The site on TusB, a sulfurtransferase complex subunit from Gammaproteobacteria, mixes greasy and charged chemistry. Aromatic and aliphatic side chains on its helices and loops share the surface with arginine, lysine and glutamate. A binder has to cover the oily parts without stranding the polar groups beside them.

Target sequence: MTGRVHVLSKAPDHPRHQRCLTMLGPGDTLVLTATALKRLAHREPLDGVQAGRILALTEAPENLTLPPGCTAITHAAFVEQVLTAHQPVFW

The starting binder is a nanobody, numbered sequentially along its chain: QVQLQESGGGLVQPGGSLRLSCAASGDVDDIYMIGWYRQSPGKQRELVATISKDGLTYHVYSVKGRFTISRENAKNAWYLQMNSLKPEDTGVYYCHARIEGSDSSWGQGTQVTVSS

Predicted starting complex, target first:
């Protein structure tokens, strides 16, 4: 069985933000959305993140600085490509 | 726990319109996404449209431009406005909630029949 998709919407200071990150493994996909996107403003935004794939769910990727290892995905692509193939955990 | 109740189905002629409603009760603040699905006779249940908690929408190609998913402001209700209905739109329409964690909930379905 392949890993799981974790959709994280809580800001970095929310208890579930860090809890989500501790649950990730190398086969997992992390989707950062909503206020969780504030993590990308940290000095080392992927520090401690063990997911094998990290996606920033945004309609305006030009407004984000994406670190190496993180790519943008639109809502439409998320529905078409992720929700059709996985049962995500929403944090 | 989230319970969903659909309404607004019925019999219409081709080219007609219907508006489906989905009312939610229980832990409605835990809802991350609402979707409308449909099941035609002899077919699997298929996605029609979604709306996220942030209001972002998605419609499948076959209904794009004819159907519109929406949410009532600050309320626990969602709608599917269906215009220019075709016989192939016939089926049972279900409301579905994706809920915090990995949980989900389905409504009981409402029948839509498009026939002369």
């Amino acid at each position: 069985m392949t890993g799981r998709v974790h959709v994280l919407s809580k800001a970095p200071d929310h208890p579930r933000h860090q809890r989500c990150l501790t649950m990730l493994g190398p086969g997992d996909t992390l989707v950062l959305t909503a206020t969780a996107l504030k993590r990308l403003a940290h000095r080392e935004p992927l520090d401690g993140v063990q997911a094998g794939r990290i996606l920033a769910l945004t309609e305006a990727p030009e407004n984000l600085t994406l670190p190496p290892g993180c790519t943008a995905i639109t809502h439409a692509a998320f529905v078409e490509q992720v929700l059709t193939a996985h049962q995500p955990v929403f944090w | 726990q989230v319970q969903l109740q659909e309404s607004g189905g019925g019999l219409v002629q081709p080219g007609g319109s219907l508006r489906l409603s989905c009312a939610a009760s229980g832990d409605v603040d835990d809802i991350y996404m609402i979707g409308w699905y449909r099941q035609s006779p002899g077919k699997q249940r298929e996605l029609v449209a979604t709306i996220s908690k942030d209001g972002l929408t998605y419609h499948v190609y076959s209904v794009k431009g004819r159907f519109t998913i929406s949410r009532e402001n600050a309320k626990n209700a969602w709608y599917l406005q269906m215009n220019s209905l075709k016989p192939e739109d016939t089926g049972v329409y279900y409301c579905h909630a994706r809920i915090e964690g990995s949980d989900s909930s389905w409504g009981q379905g409402t029948q839509v029949t498009v026939s002369s």

All structures and outcomes here are computed predictions, judged at the interface, and none is measured. Each round makes swaps in the incumbent, the best design so far, and is compared with it.

## Round 1: M33Y and G101L

With M33Y in CDR1 and G101L in CDR3, computed binding goes up. The binder's methionine touches only target L83, whereas tyrosine also lies against H75, F78 and F90 and hydrogen-bonds to H75. Leucine at 101 keeps glycine's backbone hydrogen bond to target F90 and adds a side chain against R16 and W91.

Both swaps cover more surface, so either could be responsible. The pair becomes the incumbent.

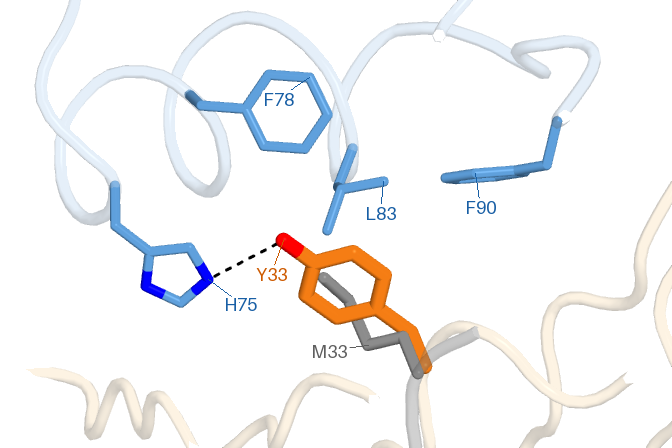
M33Y beside target H75, F78, L83 and F90, with the old side chain gray, the new one orange and the target blue. Dashes in these pictures mark polar contacts in a single prediction; a bond that most other predictions lack is treated as absent in the text.

## Round 2: L56H

L56H, in CDR2, leaves computed binding about level. Histidine rests on target H75 just as leucine does, suggesting that this contact needn't be aliphatic. The incumbent stays.

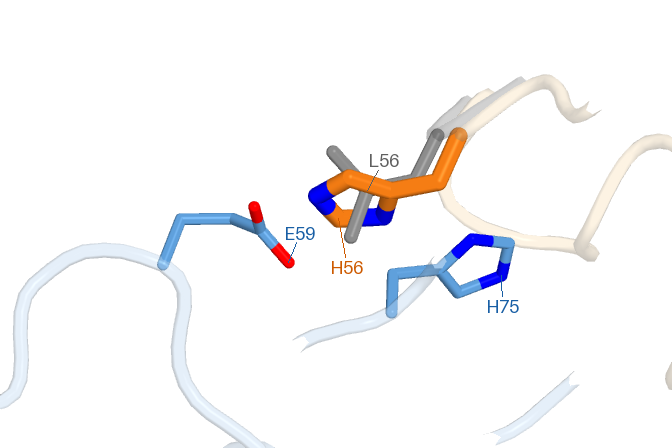
L56H with target E59 and H75.

## Round 3: Y58F

Y58F, also in CDR2, scores about the same as the incumbent. Removing the hydroxyl costs a hydrogen bond to target E80, but the ring still sits on A76, V79 and E80. That bond appears dispensable, though nothing is gained and tyrosine stays.

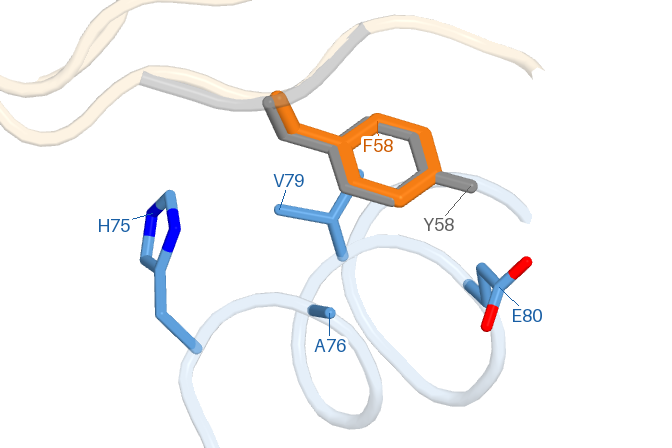
Y58F with target H75, A76, V79 and E80.

## Round 4: Y32L

The CDR1 swap Y32L sends computed binding sharply down. The binder's tyrosine lies against target F90 and hydrogen-bonds to S9, K10 and the backbone of W91. Leucine keeps only the F90 contact, and binder E100 stops nestling against target R16. A greasy side chain alone seems unable to satisfy this polar patch.

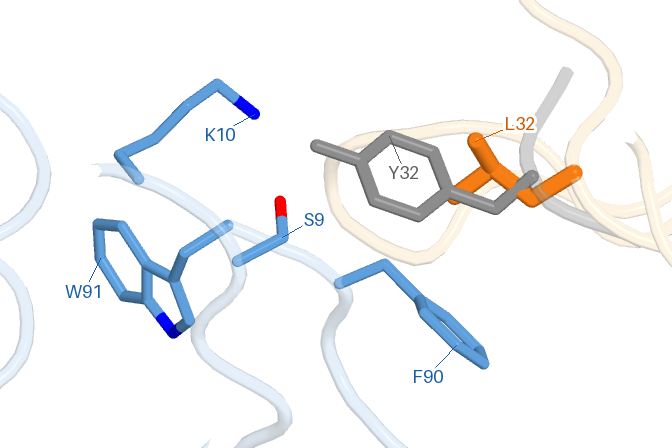
Y32L with target S9, K10, F90 and W91.

## Round 5: Y32L and S104Y

Y32L paired with S104Y in CDR3 scores far below the incumbent. Leucine gives up the same hydrogen bonds as before. Neither serine nor tyrosine at binder position 104 makes lasting contact with the target, so the added ring offers no visible compensation.

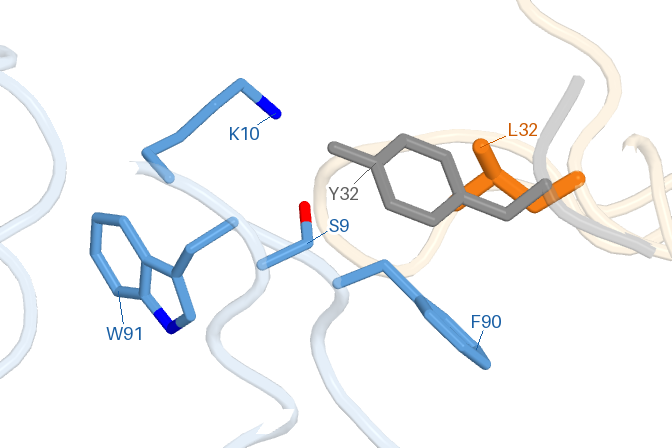
Y32L shown against target S9, K10, F90 and W91.

## Round 6: Y32H and Y33L

Together, Y32H and Y33L are expected to reduce affinity. Histidine keeps contact with target F90 but reproduces none of tyrosine's hydrogen bonds, perhaps because it is shorter. Leucine at 33 touches only target L83, giving up H75, F78 and F90. The contacts don't explain why this drop is milder than that of Y32L alone.

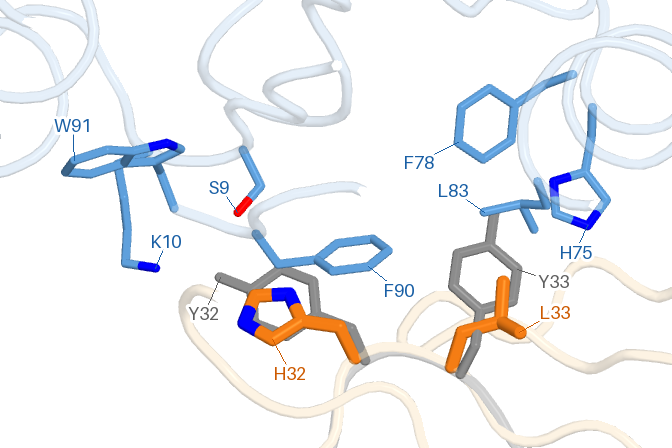
Y32H and Y33L with target S9, K10, H75, F78, L83, F90 and W91.

## Round 7: L101E

Computed binding holds roughly steady with L101E. Glutamate loses leucine's contacts with target R16 and W91 and forms no salt bridge, but the backbone hydrogen bond to F90 survives. The binder's main chain may matter more here than its side chain. Leucine is retained.

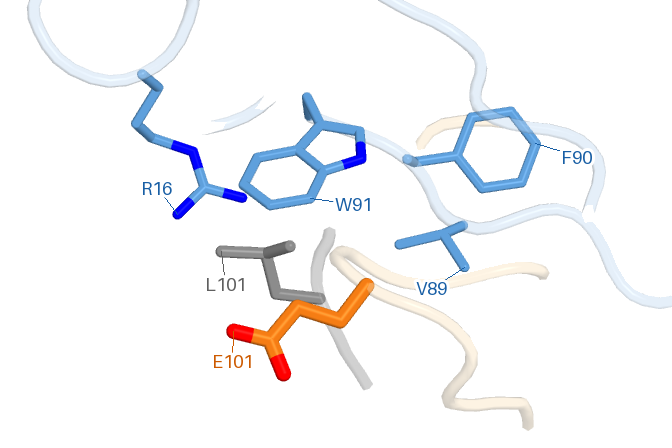
L101E with target R16, V89, F90 and W91.

## Round 8: K53R

K53R, in CDR2, makes no appreciable difference to predicted affinity. The swap preserves the positive charge, and neither side chain settles against the target. The incumbent is unchanged.

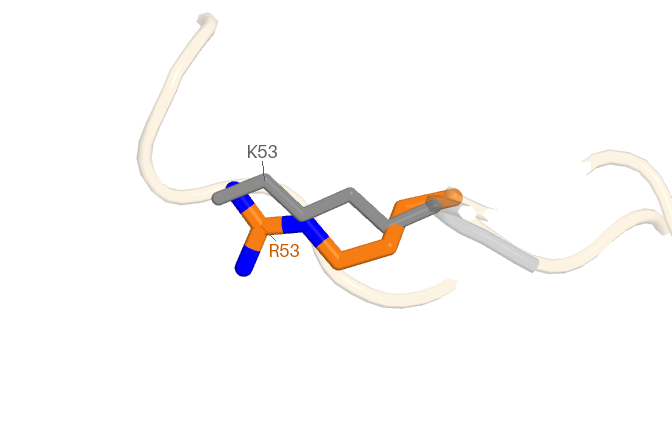
K53R, with no target residue near enough to draw.

## Round 9: Y33M and L56R

Combining Y33M with L56R drives computed binding steeply down. Arginine keeps the contact with target H75 and gains a salt bridge to E59. Methionine, however, reaches only target F78, losing the ring's broad coverage and its hydrogen bond. Binder Y58 also lets go of target E80.

The swaps can't be separated, but the new salt bridge does not rescue the pair.

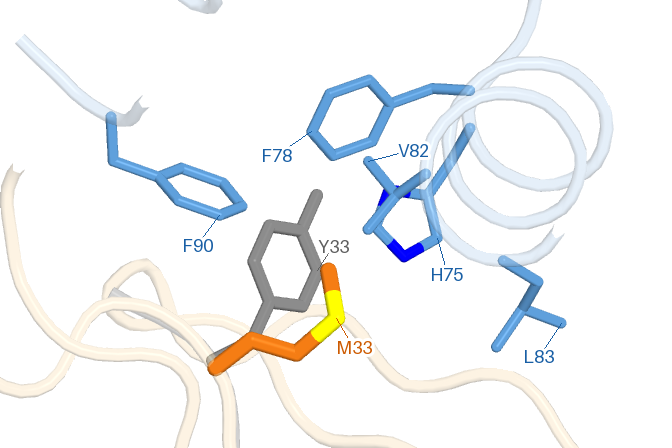
Y33M with target H75, F78, V82, L83 and F90.

## Round 10: Y33K and L56G

Y33K with L56G scores far below the incumbent. The prediction finds no reliable binding orientation, so new contacts can't be read. Plausibly, lysine's charge suits the oily patch around target F78 and L83 poorly, while glycine leaves no side chain to meet H75.

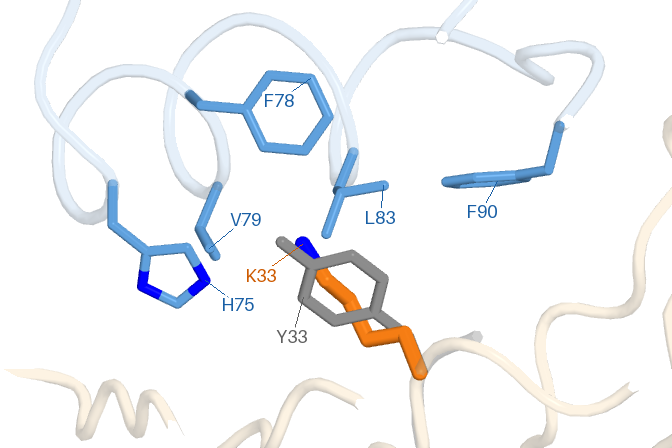
Y33K, with the variant laid onto the earlier design's pose, near target H75, F78, V79, L83 and F90.

## Round 11: R98Y and E100D

The CDR3 swaps R98Y and E100D are expected to reduce affinity greatly. Like arginine, tyrosine lies on target L83 and F90 and hydrogen-bonds to the L83 backbone. The shorter aspartate no longer rests along target R16, but keeps that salt bridge and adds another to K10. So large a fall isn't evident from these contacts, and neither swap can be singled out.

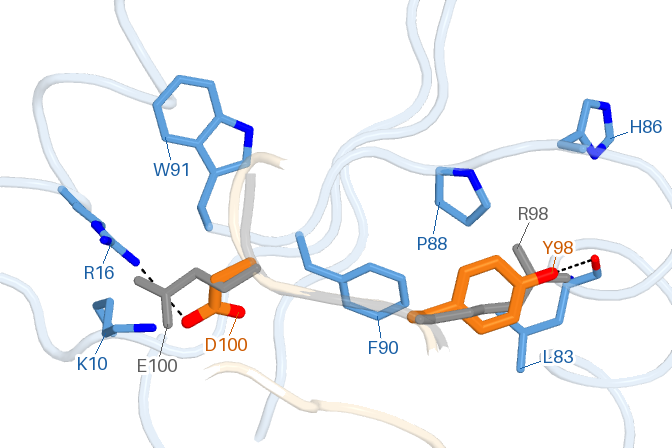
R98Y and E100D with target K10, R16, L83, H86, P88, F90 and W91.

## Round 12: Y32L and D54L

When Y32L accompanies D54L in CDR2, computed binding goes down a long way. In the incumbent, D54 only grazes target A34, and the variant has no dependable placement to compare. Y32L is very costly by itself, so this says little about leucine at 54.

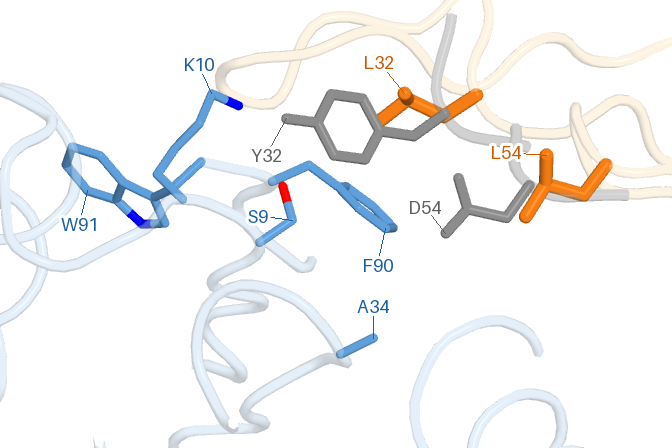
Y32L and D54L with target S9, K10, A34, F90 and W91.

## Round 13: Y32R and Y33W

A design carrying Y32R and Y33W scores far below the incumbent. Tryptophan covers the same target residues as Y33, though without the hydrogen bond to H75. Arginine still touches target F90, but loses Y32's hydrogen bonds and brings positive charge close to K10. Repulsion probably contributes, although the tryptophan may share the cost.

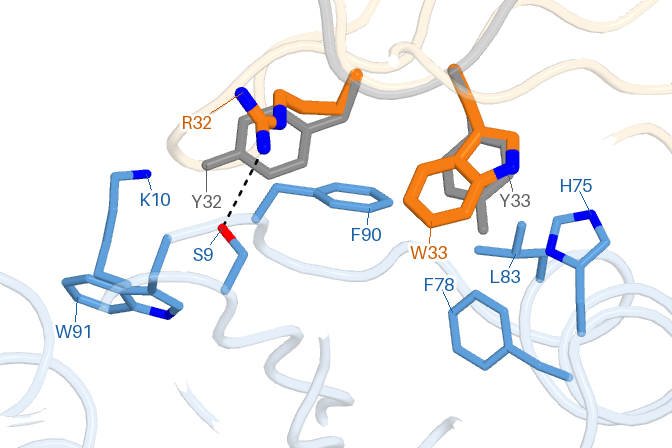
Y32R and Y33W with target S9, K10, H75, F78, L83, F90 and W91.

## Round 14: L56T and Y58L

Predicted affinity falls heavily with L56T and Y58L. The original side chains lie along the target helix bearing H75, A76, V79 and E80, and the variant cannot be placed with confidence. Since histidine at 56 and phenylalanine at 58 are each tolerated, the smaller replacements may simply cover too little of that helix.

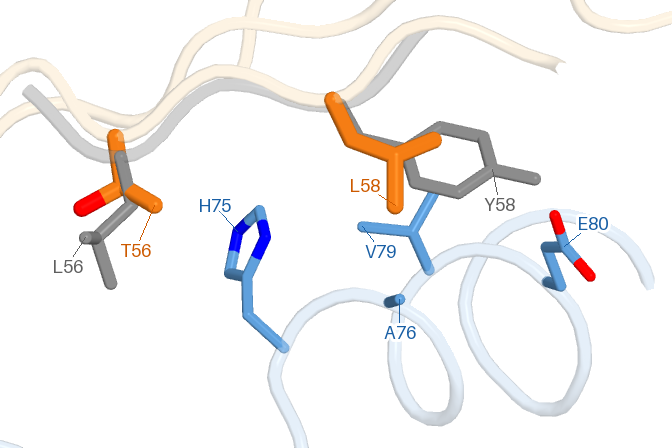
L56T and Y58L with target H75, A76, V79 and E80.

## Round 15: D54W

D54W on its own is expected to enhance affinity. Where aspartate just brushes target A34, the broad indole ring lies against S9, T33 and A34, apparently filling underused space. Binder T57 also gains a backbone hydrogen bond to target H75. Binder L47 and E100 lose some packing, but the swap comes out ahead and joins the incumbent.

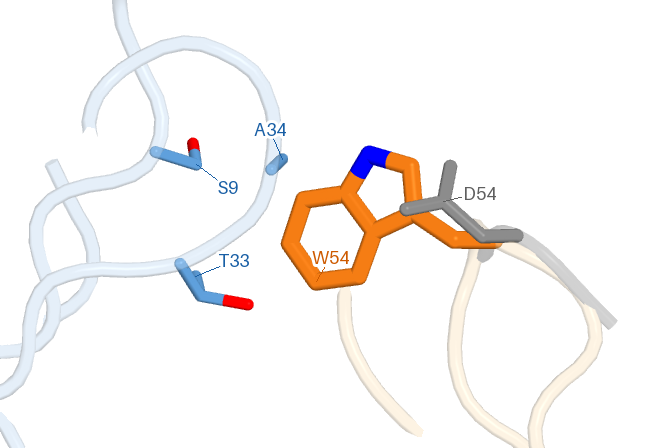
D54W with target S9, T33 and A34.

## Round 16: K53E and E100Y

Adding K53E and E100Y scores above the new incumbent. Binder position 53 still has no stable target contact. Tyrosine at 100 trades glutamate's salt bridge with target R16 for packing against R16 and W91, a natural fit for an aromatic ring. Binder D30 takes over the salt bridge, while Y32 gains a hydrogen bond to R16 and contact with W91.

The contacts point to E100Y, but a longer-range charge effect from K53E can't be excluded. Both are kept.

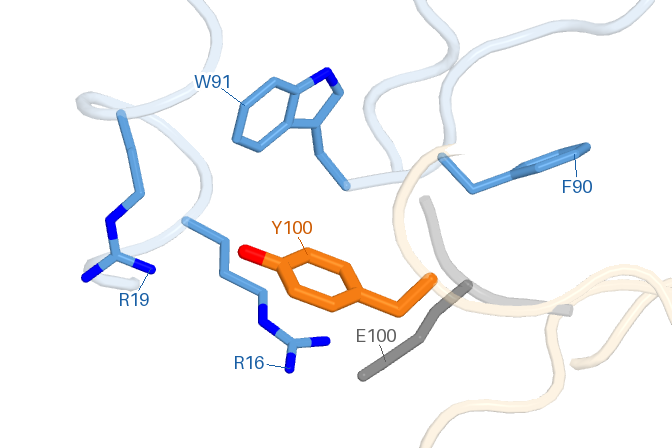
E100Y with target R16, R19, F90 and W91.

## What the target wants

The best design carries M33Y, K53E, D54W, E100Y and G101L. It scores far above the start, and its interface is predicted with confidence.

Final sequence: QVQLQESGGGLVQPGGSLRLSCAASGDVDDIYYIGWYRQSPGKQRELVATISEWGLTYHVYSVKGRFTISRENAKNAWYLQMNSLKPEDTGVYYCHARIYLSDSSWGQGTQVTVSS

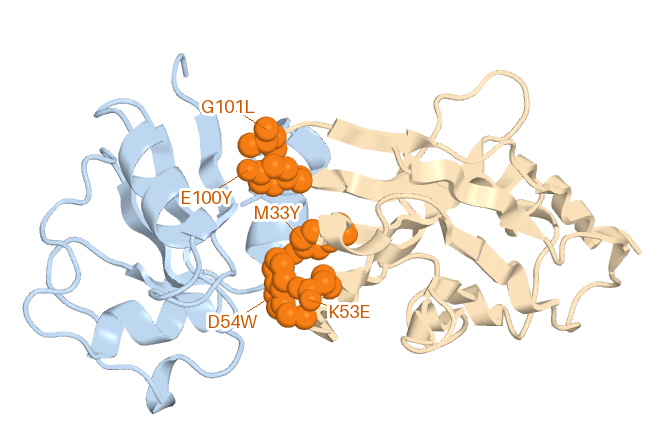
The whole final complex, with the target pale blue, the binder pale orange and side chains that differ from the start as orange spheres.

The predictions favor aromatic side chains that also offer polar groups. Binder Y32 links target K10, R16, F90 and W91, while Y33 spans H75, F78, L83 and F90. Every design replacing either tyrosine scores lower, although only position 32 is tested alone.

Around this core, the models favor tryptophan at 54 against target S9, T33 and A34, a ring at 58 over A76, V79 and E80, and leucine or histidine at 56. In CDR3 they support keeping R98 on target L83 and F90, and placing tyrosine at 100 against R16 and W91, with binder D30 supplying the countercharge. Position 101 accepts leucine or glutamate, both preserving the backbone bond to F90.

The predictions argue against leucine at 32, positive charge beside target K10, smaller or charged side chains at 33, and shrinking 56 and 58 together. An extra salt bridge is no guarantee of better computed binding at this site.